# A nanobody against an HTH arsR-type protein from Geoglobus

The target was the HTH arsR-type domain-containing protein from Geoglobus: MISPQELMVISQFESKELEIFKGILKTISKRGVPEILFCLKRGEKKFSQIMFETRLNPGVLGRHLKELKSLNMVDKEGDYYFLTDVGIGAIEILEDLKRLAALIEN

The starting nanobody, numbered sequentially rather than by an antibody scheme, was: QVQLQESGGGLVQAGGSLRLSCAASGSTVSKHPMTWYRQAPGKQREWVATMYGSGRTSYASSVEGRFTLSRDNAKNTVYLQMNSLKPEDTAVYYCNLLPGGRRYWGQGTQVTVSS

Modelled complex:
């Protein structure tokens, strides 16, 4: 039997975790964002390299990179952007979603 | 200041194995992603594998299942174990630990796989 105190602690963590979860899903589902993440999976890159590989215009790319940095999925040092541990975790989610999509299609 | 030293390259026959080392000084290997690249003559540099601070790893599809990253934090060194080597793996291998902003093309370590 779960006590009222245990239910409160569990609910608090679940609510906080759900908000983080929802933020991650919202961001990685945006058009262009998966492309940026997969681009950076292949190593750190400059803004111009990401723009070239993703074919995103600079305004869209800039806004996406800012959002990814705010979620700690991407970071920047000098001129180079790179995936963080959170970022590579987001890639793993996307890879699983690709597999699920393939199953749904067939 | 941060320095990286690649070593462990050499000549090996197809099907053989090599272990490359990337030793760092001036920075901690677990603080930033450490990435291996390779470049064959006349080709663009190719991403090979990355070890993240958490110890998570990611590999290019061409090497997945054959190459394995590991890390020795006490020696501040990341290793790339290369098994089942193919002639296509022939290249100069470079490591990059630092987000120092500057890409510096050092000499790397040569891997040559003969048939």
């Amino acid at each position: 039997m779960i006590s009222p105190q245990e239910l409160m602690v569990i609910s608090q963590f679940e609510s906080k975790e759900l908000e983080i979860f929802k933020g991650i899903l919202k961001t990685i589902s945006k058009r262009g964002v998966p492309e940026i993440l997969f681009c950076l999976k292949r190593g750190e890159k400059k803004f111009s390299q990401i723009m070239f590989e993703t074919r995103l215009n600079p305004g869209v790319l800039g806004r996406h990179l800012k959002e990814l940095k705010s979620l700690n999925m991407v970071d920047k040092e000098g001129d180079y952007y790179f995936l963080t541990d959170v970022g590579i975790g987001a890639i793993e989610i996307l890879e699983d979603l690709k597999r699920l999509a393939a199953l749904i299609e067939n | 200041q941060v320095q990286l030293q690649e070593s462990g390259g050499g000549l090996v026959q197809a099907g053989g194995s090599l272990r490359l080392s990337c030793a760092a000084s001036g920075s901690t290997v677990s603080k930033h992603p450490m990435t291996w690249y390779r470049q064959a003559p006349g080709k663009q540099r190719e991403w090979v594998a990355t070890m993240y601070g958490s110890g998570r790893t990611s590999y290019a599809s061409s090497v997945e299942g054959r190459f394995t990253l590991s890390r020795d934090n006490a020696k501040n060194t990341v290793y790339l174990q290369m098994n089942s080597l193919k002639p296509e793996d022939t290249a100069v291998y470079y490591c990059n630990l630092l987000p120092g902003g500057r890409r510096y093309w050092g000499q790397g370590t040569q891997v040559t796989v003969s048939s």

Every structure and binding effect you will meet here was predicted by computer, not measured at the bench.

## The CDR loops and the target's charged residues

We begin with H32Y in CDR1 and R103E in CDR3. H32 had no lasting contact with the target, while R103 formed a salt bridge with the target's E44 and lay against its Y80. The variant underperformed the starting design in silico, and no reliable binding arrangement emerged. A glutamate facing E44 would turn attraction into repulsion, a plausible cause, though H32Y may have contributed.

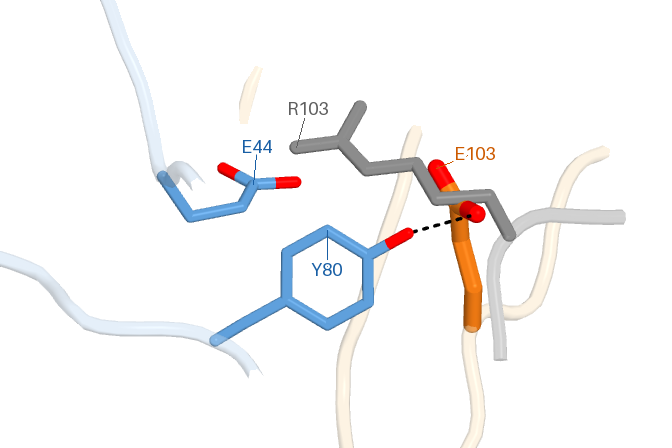
R103E near the target's E44 and Y80, with the old side chain in gray, the new one in orange and target residues in blue. Only one of the repeated predictions is pictured each time, with dashes for its possible hydrogen bonds; the text goes by what most predictions agree on, which may be fewer bonds.

Now take G53S and S58T, both in CDR2. G53 only grazed the target's D85, and S58 only grazed its K41. In silico, this pair outperformed the start and became the baseline. S53 hydrogen-bonded to D85, including through backbone, and T58 rested against K41. The nanobody also moved, bringing its Y37 against the target's E44, its Y52 against T84, and its R56 near the similarly charged K41. An added hydroxyl and methyl probably improved the fit, but we cannot divide the credit.

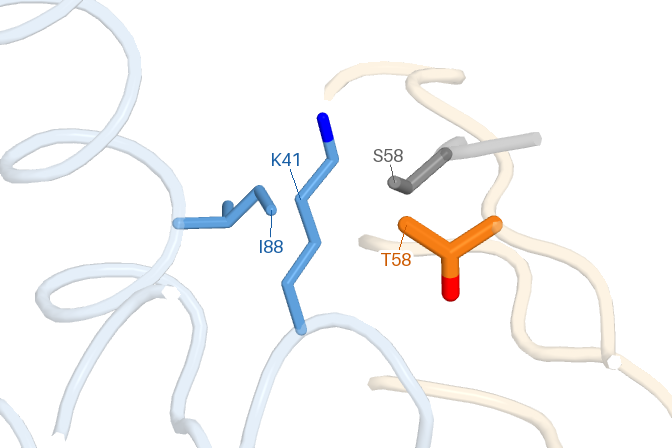
S58T beside the target's K41 and I88.

## Positions 52 and 98 and the CDR2 surface

Next came Y52D and L98V. Y52, in CDR2, lay across the target's L83, T84 and I88, and L98, in CDR3, leaned on its F82. The variant underperformed the baseline in silico. V98 reached F82 and T84, but D52 gave up the tyrosine's contacts and sat near the target's negative E92. The nanobody slid, gaining some CDR1 contacts while S53 lost its bonds to the target's D85. An acid seems ill suited to a greasy patch bordered by another acid.

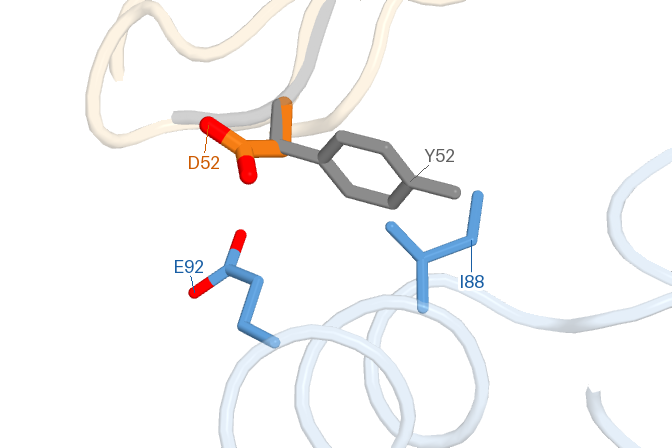
Y52D near the target's I88 and E92, with the old binder laid onto the new pose.

The same positions were then changed to Y52R and L98I, again replacing the tyrosine over the target's L83, T84 and I88 and the leucine on its F82. This variant underperformed by a wide margin in silico, with no dependable placement on the target. A flexible, charged arginine may be a poor substitute for a flat ring, though isoleucine's different branching could also matter.

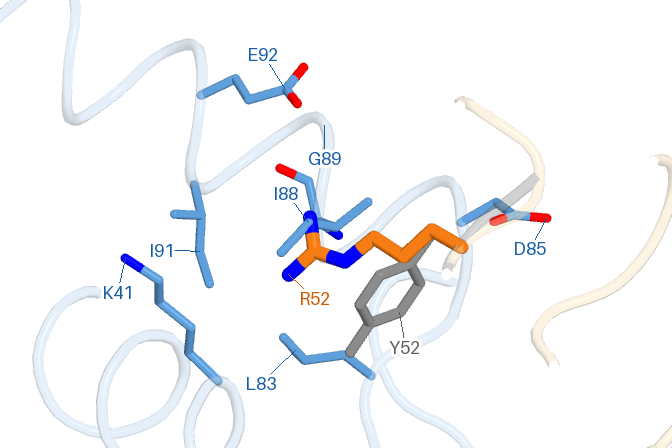
Y52R laid onto the earlier design's pose, among target residues including L83, D85, I88 and E92.

What about R56K with G101S? R56, in CDR2, touched the target's I88 and formed salt bridges with E92 and E95, while sitting near K41. G101, in CDR3, brushed the target's D75 and E77. The variant roughly matched the baseline in silico. K56 stayed on I88 and near K41 but lost the salt bridges, and S101 only skimmed D75. Those bridges apparently added little, perhaps because water competes well for exposed charges.

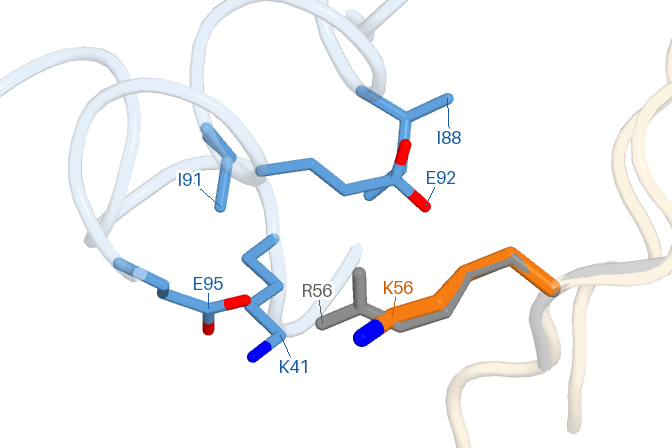
R56K with the target's K41, I88, E92 and E95.

Then we had K31R in CDR1 and S53T in CDR2. K31 made glancing contact with the target's D85, to which S53 was hydrogen-bonded. In silico, performance was about level with the baseline. Neither new residue kept a regular contact. The nanobody resettled: Y37 left the target's E44, W47 traded G43 for K41, P33 met I88, and Y52 reached E92. The new contacts may have offset the lost ones.

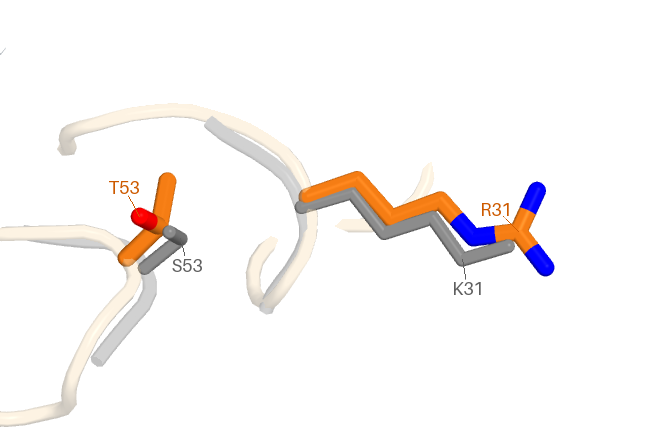
S53T and K31R, with the old binder laid onto the new pose and no target residue close enough to draw.

## CDR3 and the target's strands

Consider L98Y on its own. The leucine had rested against F82, on one of the target's strands. This variant far outperformed the baseline in silico and took its place. Y98 kept F82, extended to the target's T84 and D75, and hydrogen-bonded to D75. The nanobody's R103 also came to lie against F82. Here we can credit a single change, and the likely reason is that tyrosine offers both a broad ring to bury and a hydroxyl for the acid beyond it.

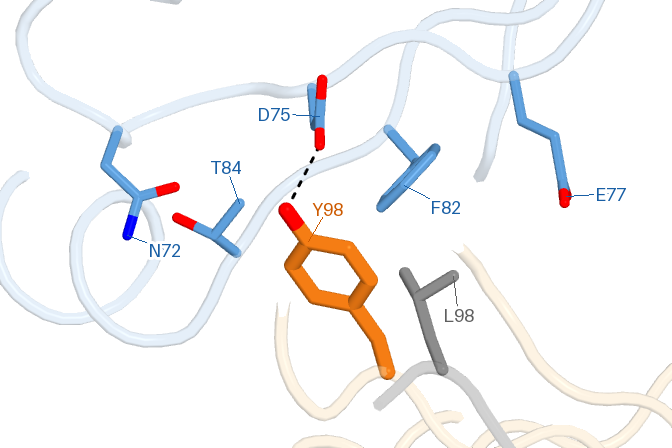
L98Y among the target's N72, D75, E77, F82 and T84.

Y98N and G101D followed, replacing that tyrosine on the target's D75, F82 and T84, and the glycine that brushed D75. The pair underperformed in silico. N98 hardly reached F82, and D101 had no consistent partner. Asparagine can hydrogen-bond, but it was probably too short to do so here, and an extra negative charge near an acidic strand may have hurt too.

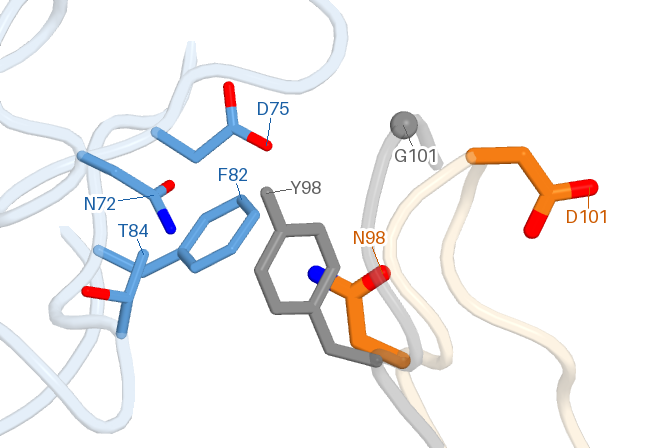
Y98N and G101D with the target's N72, D75, F82 and T84.

Y52W and Y98A altered the tyrosine on the target's L83, T84 and I88 together with the one on its D75, F82 and T84. In silico, the variant underperformed badly, and its position on the target was uncertain. Alanine would leave the strand surface uncovered, so we cannot tell whether tryptophan alone would fit at 52.

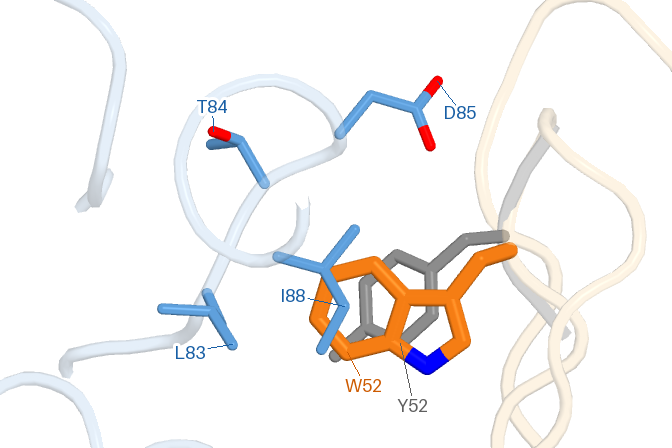
Y52W laid onto the earlier design's pose, beside the target's L83, T84, D85 and I88.

## The helix around I88 and the neighbouring loops

Back in CDR2, Y52Q was paired with R56K. Both old residues touched the target's I88, with Y52 also covering L83 and T84, and R56 bridging to E92 and E95. The result was a large underperformance in silico. Q52 retained only I88, K56 retained only the E92 bridge, and S53 lost its backbone bond to the target's D85. Since R56K had been tolerated in another pairing, the missing ring is the likelier cause.

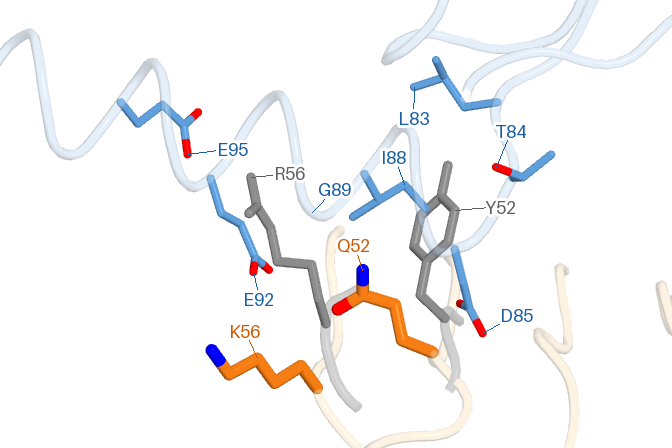
Y52Q and R56K with target residues including L83, T84, I88, E92 and E95.

Now try P33Y with Y52T. P33, in CDR1, sat against the target's D85, near Y52's patch of L83, T84 and I88. This variant fell far short in silico, underperforming the baseline. Y33 did cover T84, D85 and I88, but T52 scarcely reached I88 and E92. As the nanobody moved, S53 let go of the target's D85, and R56 of I88. A ring supplied from CDR1 apparently could not stand in for one at 52.

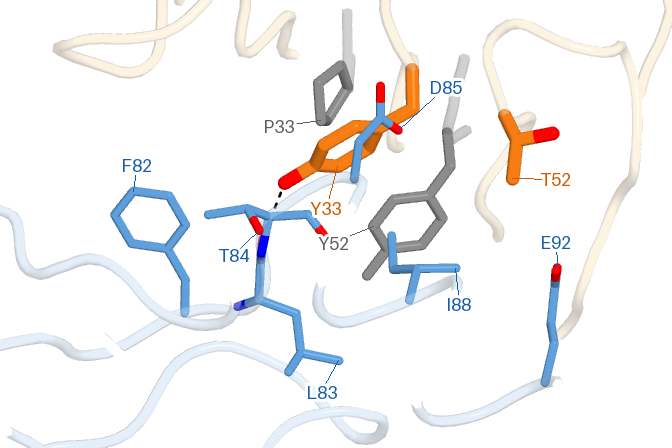
P33Y and Y52T with target residues including T84, D85, I88 and E92.

M34V in CDR1 came with G101R in CDR3. M34 had no regular target contact, and G101 only skimmed the target's D75. The variant outperformed the baseline in silico, so both changes were carried forward. V34 still made no lasting contact, and R101 still only skimmed D75, so the contacts do not explain the gain. A positive charge near the acidic strand, or a subtle change in loop support, is only a guess.

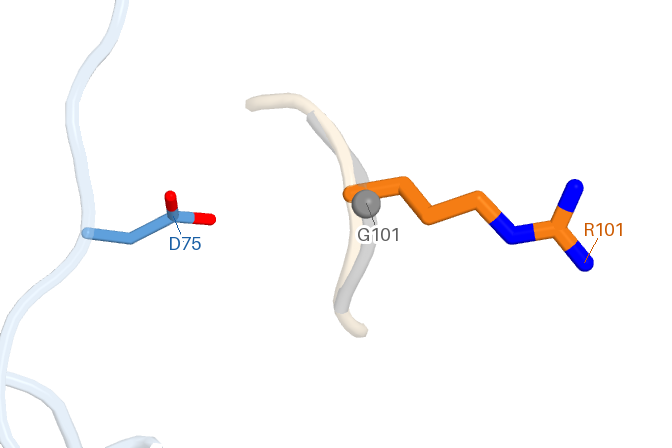
G101R near the target's D75.

The next pair was S53I and R56H. S53 hydrogen-bonded to the target's D85, and R56 touched I88 and bridged to E92 and E95. In silico, it underperformed heavily. I53 had no stable partner, H56 only brushed E92, and the nanobody resettled much as it had with S53T, with Y37 leaving the target's E44. That movement had been tolerated before, so the bulkier isoleucine, or losing both residues' contacts at once, may explain the difference.

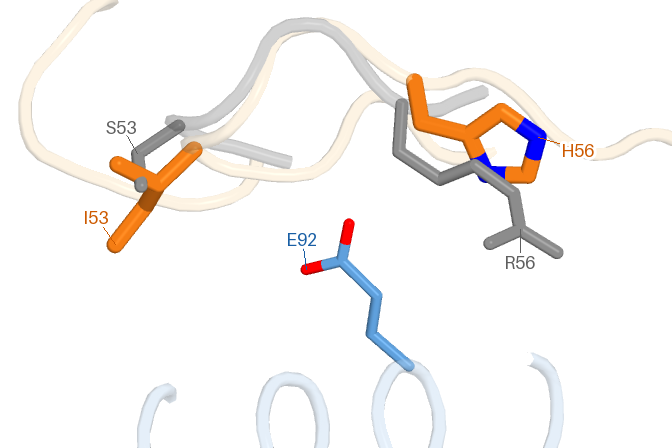
R56H and S53I with the target's E92, the old binder laid onto the new pose.

## The rim and centre of the contact surface

R102Q changed a CDR3 arginine that made only slight contact with the target's E77. It neither outperformed nor underperformed the baseline appreciably in silico. Q102 had no persistent contact, which suggests that this peripheral charge was doing little.

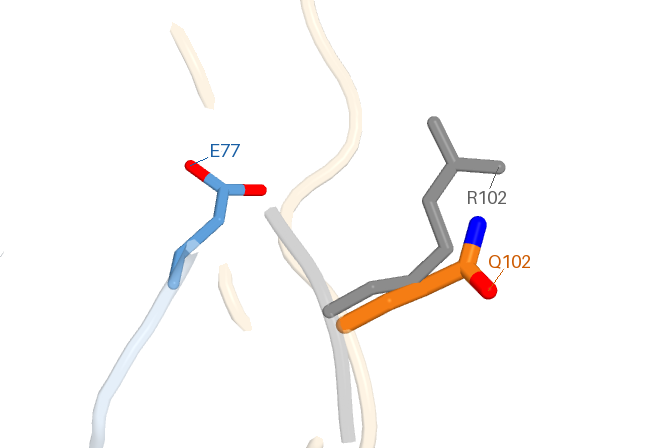
R102Q near the target's E77.

With P33A and T57K, we replaced the proline against the target's D85 and a CDR2 threonine with no regular contact. The variant held about even in silico, and the baseline stayed. A33 made a backbone hydrogen bond to D85, Y52 also came against D85, and K57 found no partner. Replacing proline frees a backbone NH, but any benefit may have been offset by greater flexibility.

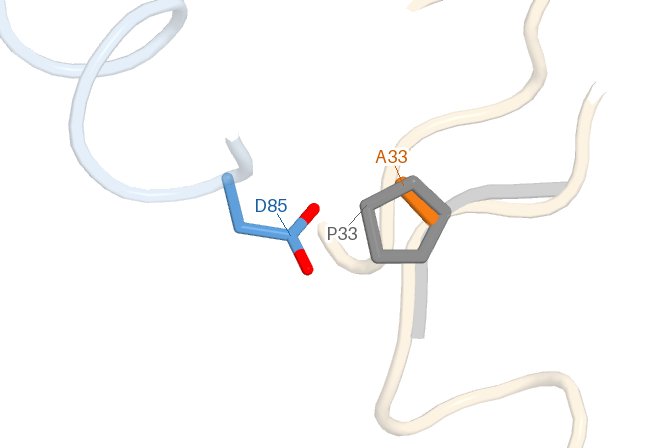
P33A beside the target's D85.

R56V, alone, replaced the arginine that touched the target's I88, bridged to E92 and E95, and sat near K41. In silico, it performed on a par with the baseline. V56 kept only the I88 contact. The salt bridges thus looked dispensable, perhaps because the repulsion from K41 disappeared with them.

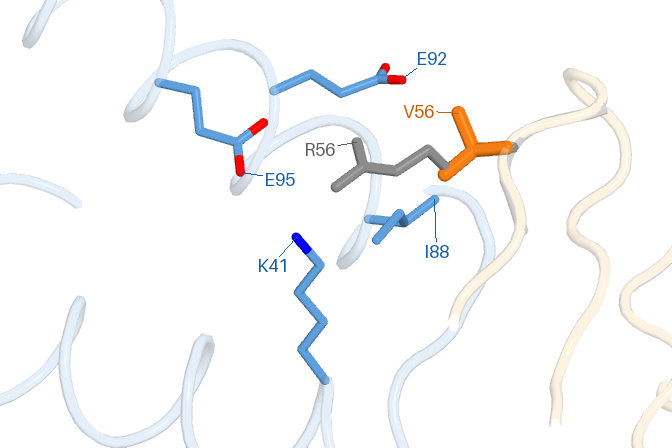
R56V with the target's K41, I88, E92 and E95.

P33T and Y52H revisited the proline on the target's D85 and the tyrosine over L83, T84 and I88. The variant underperformed sharply in silico. Both new residues hydrogen-bonded to D85, and H52 lay against D85 and I88, but it no longer covered L83 or T84. T58 also left the target's K41. New hydrogen bonds apparently could not repay the lost coverage.

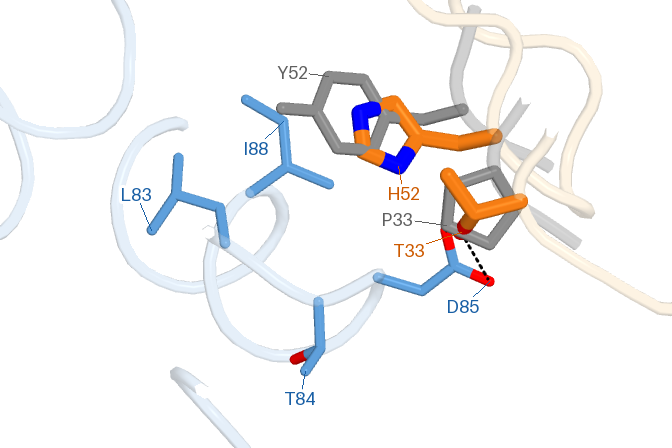
Y52H and P33T with the target's L83, T84, D85 and I88.

Y52K took the ring off that same patch, while R102S replaced the arginine that brushed the target's E77. In silico, this underperformed by a great deal, and no trustworthy complex was predicted. Because position 102 had accepted glutamine, suspicion falls mainly on the lysine at 52.

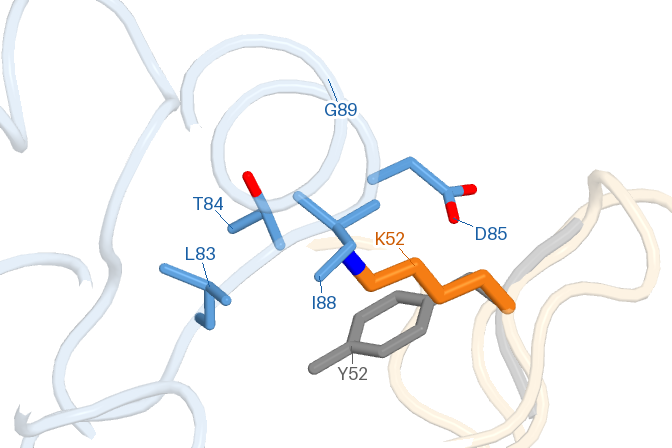
Y52K laid onto the earlier design's pose, near target residues including L83, T84, D85 and I88.

Now consider S53Y and R103T. S53 hydrogen-bonded to the target's D85. R103 by now formed salt bridges with the target's E44 and E77, made a backbone hydrogen bond with E77, and lay against E77 and F82. The variant underperformed severely in silico, leaving its placement unresolved. Tyrosine may crowd D85, and threonine lacks arginine's reach and charge, so either change could be responsible.

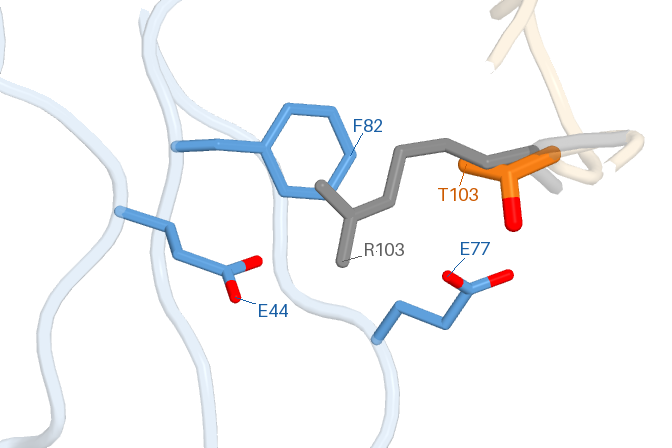
R103T laid onto the earlier design's pose, with the target's E44, E77 and F82.

## The whole interface

The best design carried M34V, G53S, S58T, L98Y and G101R. It far outperformed the start in silico, with a confidently predicted interface, and its sequence was: QVQLQESGGGLVQAGGSLRLSCAASGSTVSKHPVTWYRQAPGKQREWVATMYSSGRTTYASSVEGRFTLSRDNAKNTVYLQMNSLKPEDTAVYYCNLYPGRRRYWGQGTQVTVSS

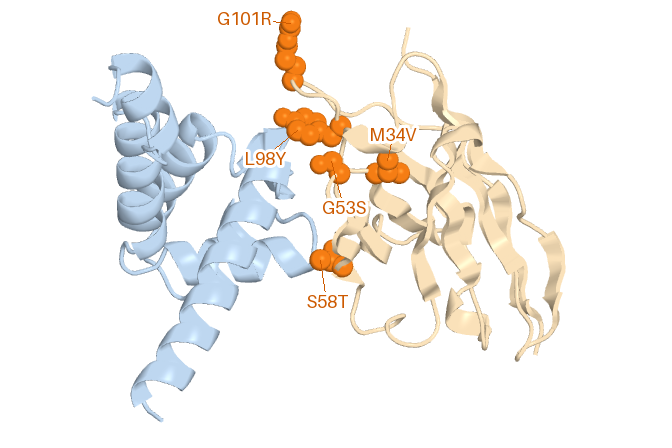
The whole final complex, with the target in pale blue, the binder in pale orange and side chains that differ from the start as orange spheres.

So what did this target want? The predictions favored, above all, tyrosines on either side of its T84. The nanobody's Y98 covered the target's F82 and bonded to D75, and was the only gain traced to a single change. Y52 covered the target's L83 and I88, and every variant replacing it underperformed, although each carried a second change.

Around those rings, the predictions favored a small hydroxyl-bearing residue at 53 near the target's D85, and arginine at 103 toward its E44 and E77, though neither was tested alone. T58 rested on the target's K41, while framework Y37 and W47, never varied, met its R42 to E44 stretch. V34 and R101 helped as a pair for unclear reasons. Position 56 accepted lysine or valine when they kept touching the target's I88, and positions 31, 33, 57 and 102 tolerated some substitutions.

The predictions argued against giving up either tyrosine, placing bulky side chains at 53, or adding acids near this largely acidic surface. They favored keeping the target's nonpolar patches covered over simply collecting salt bridges and hydrogen bonds.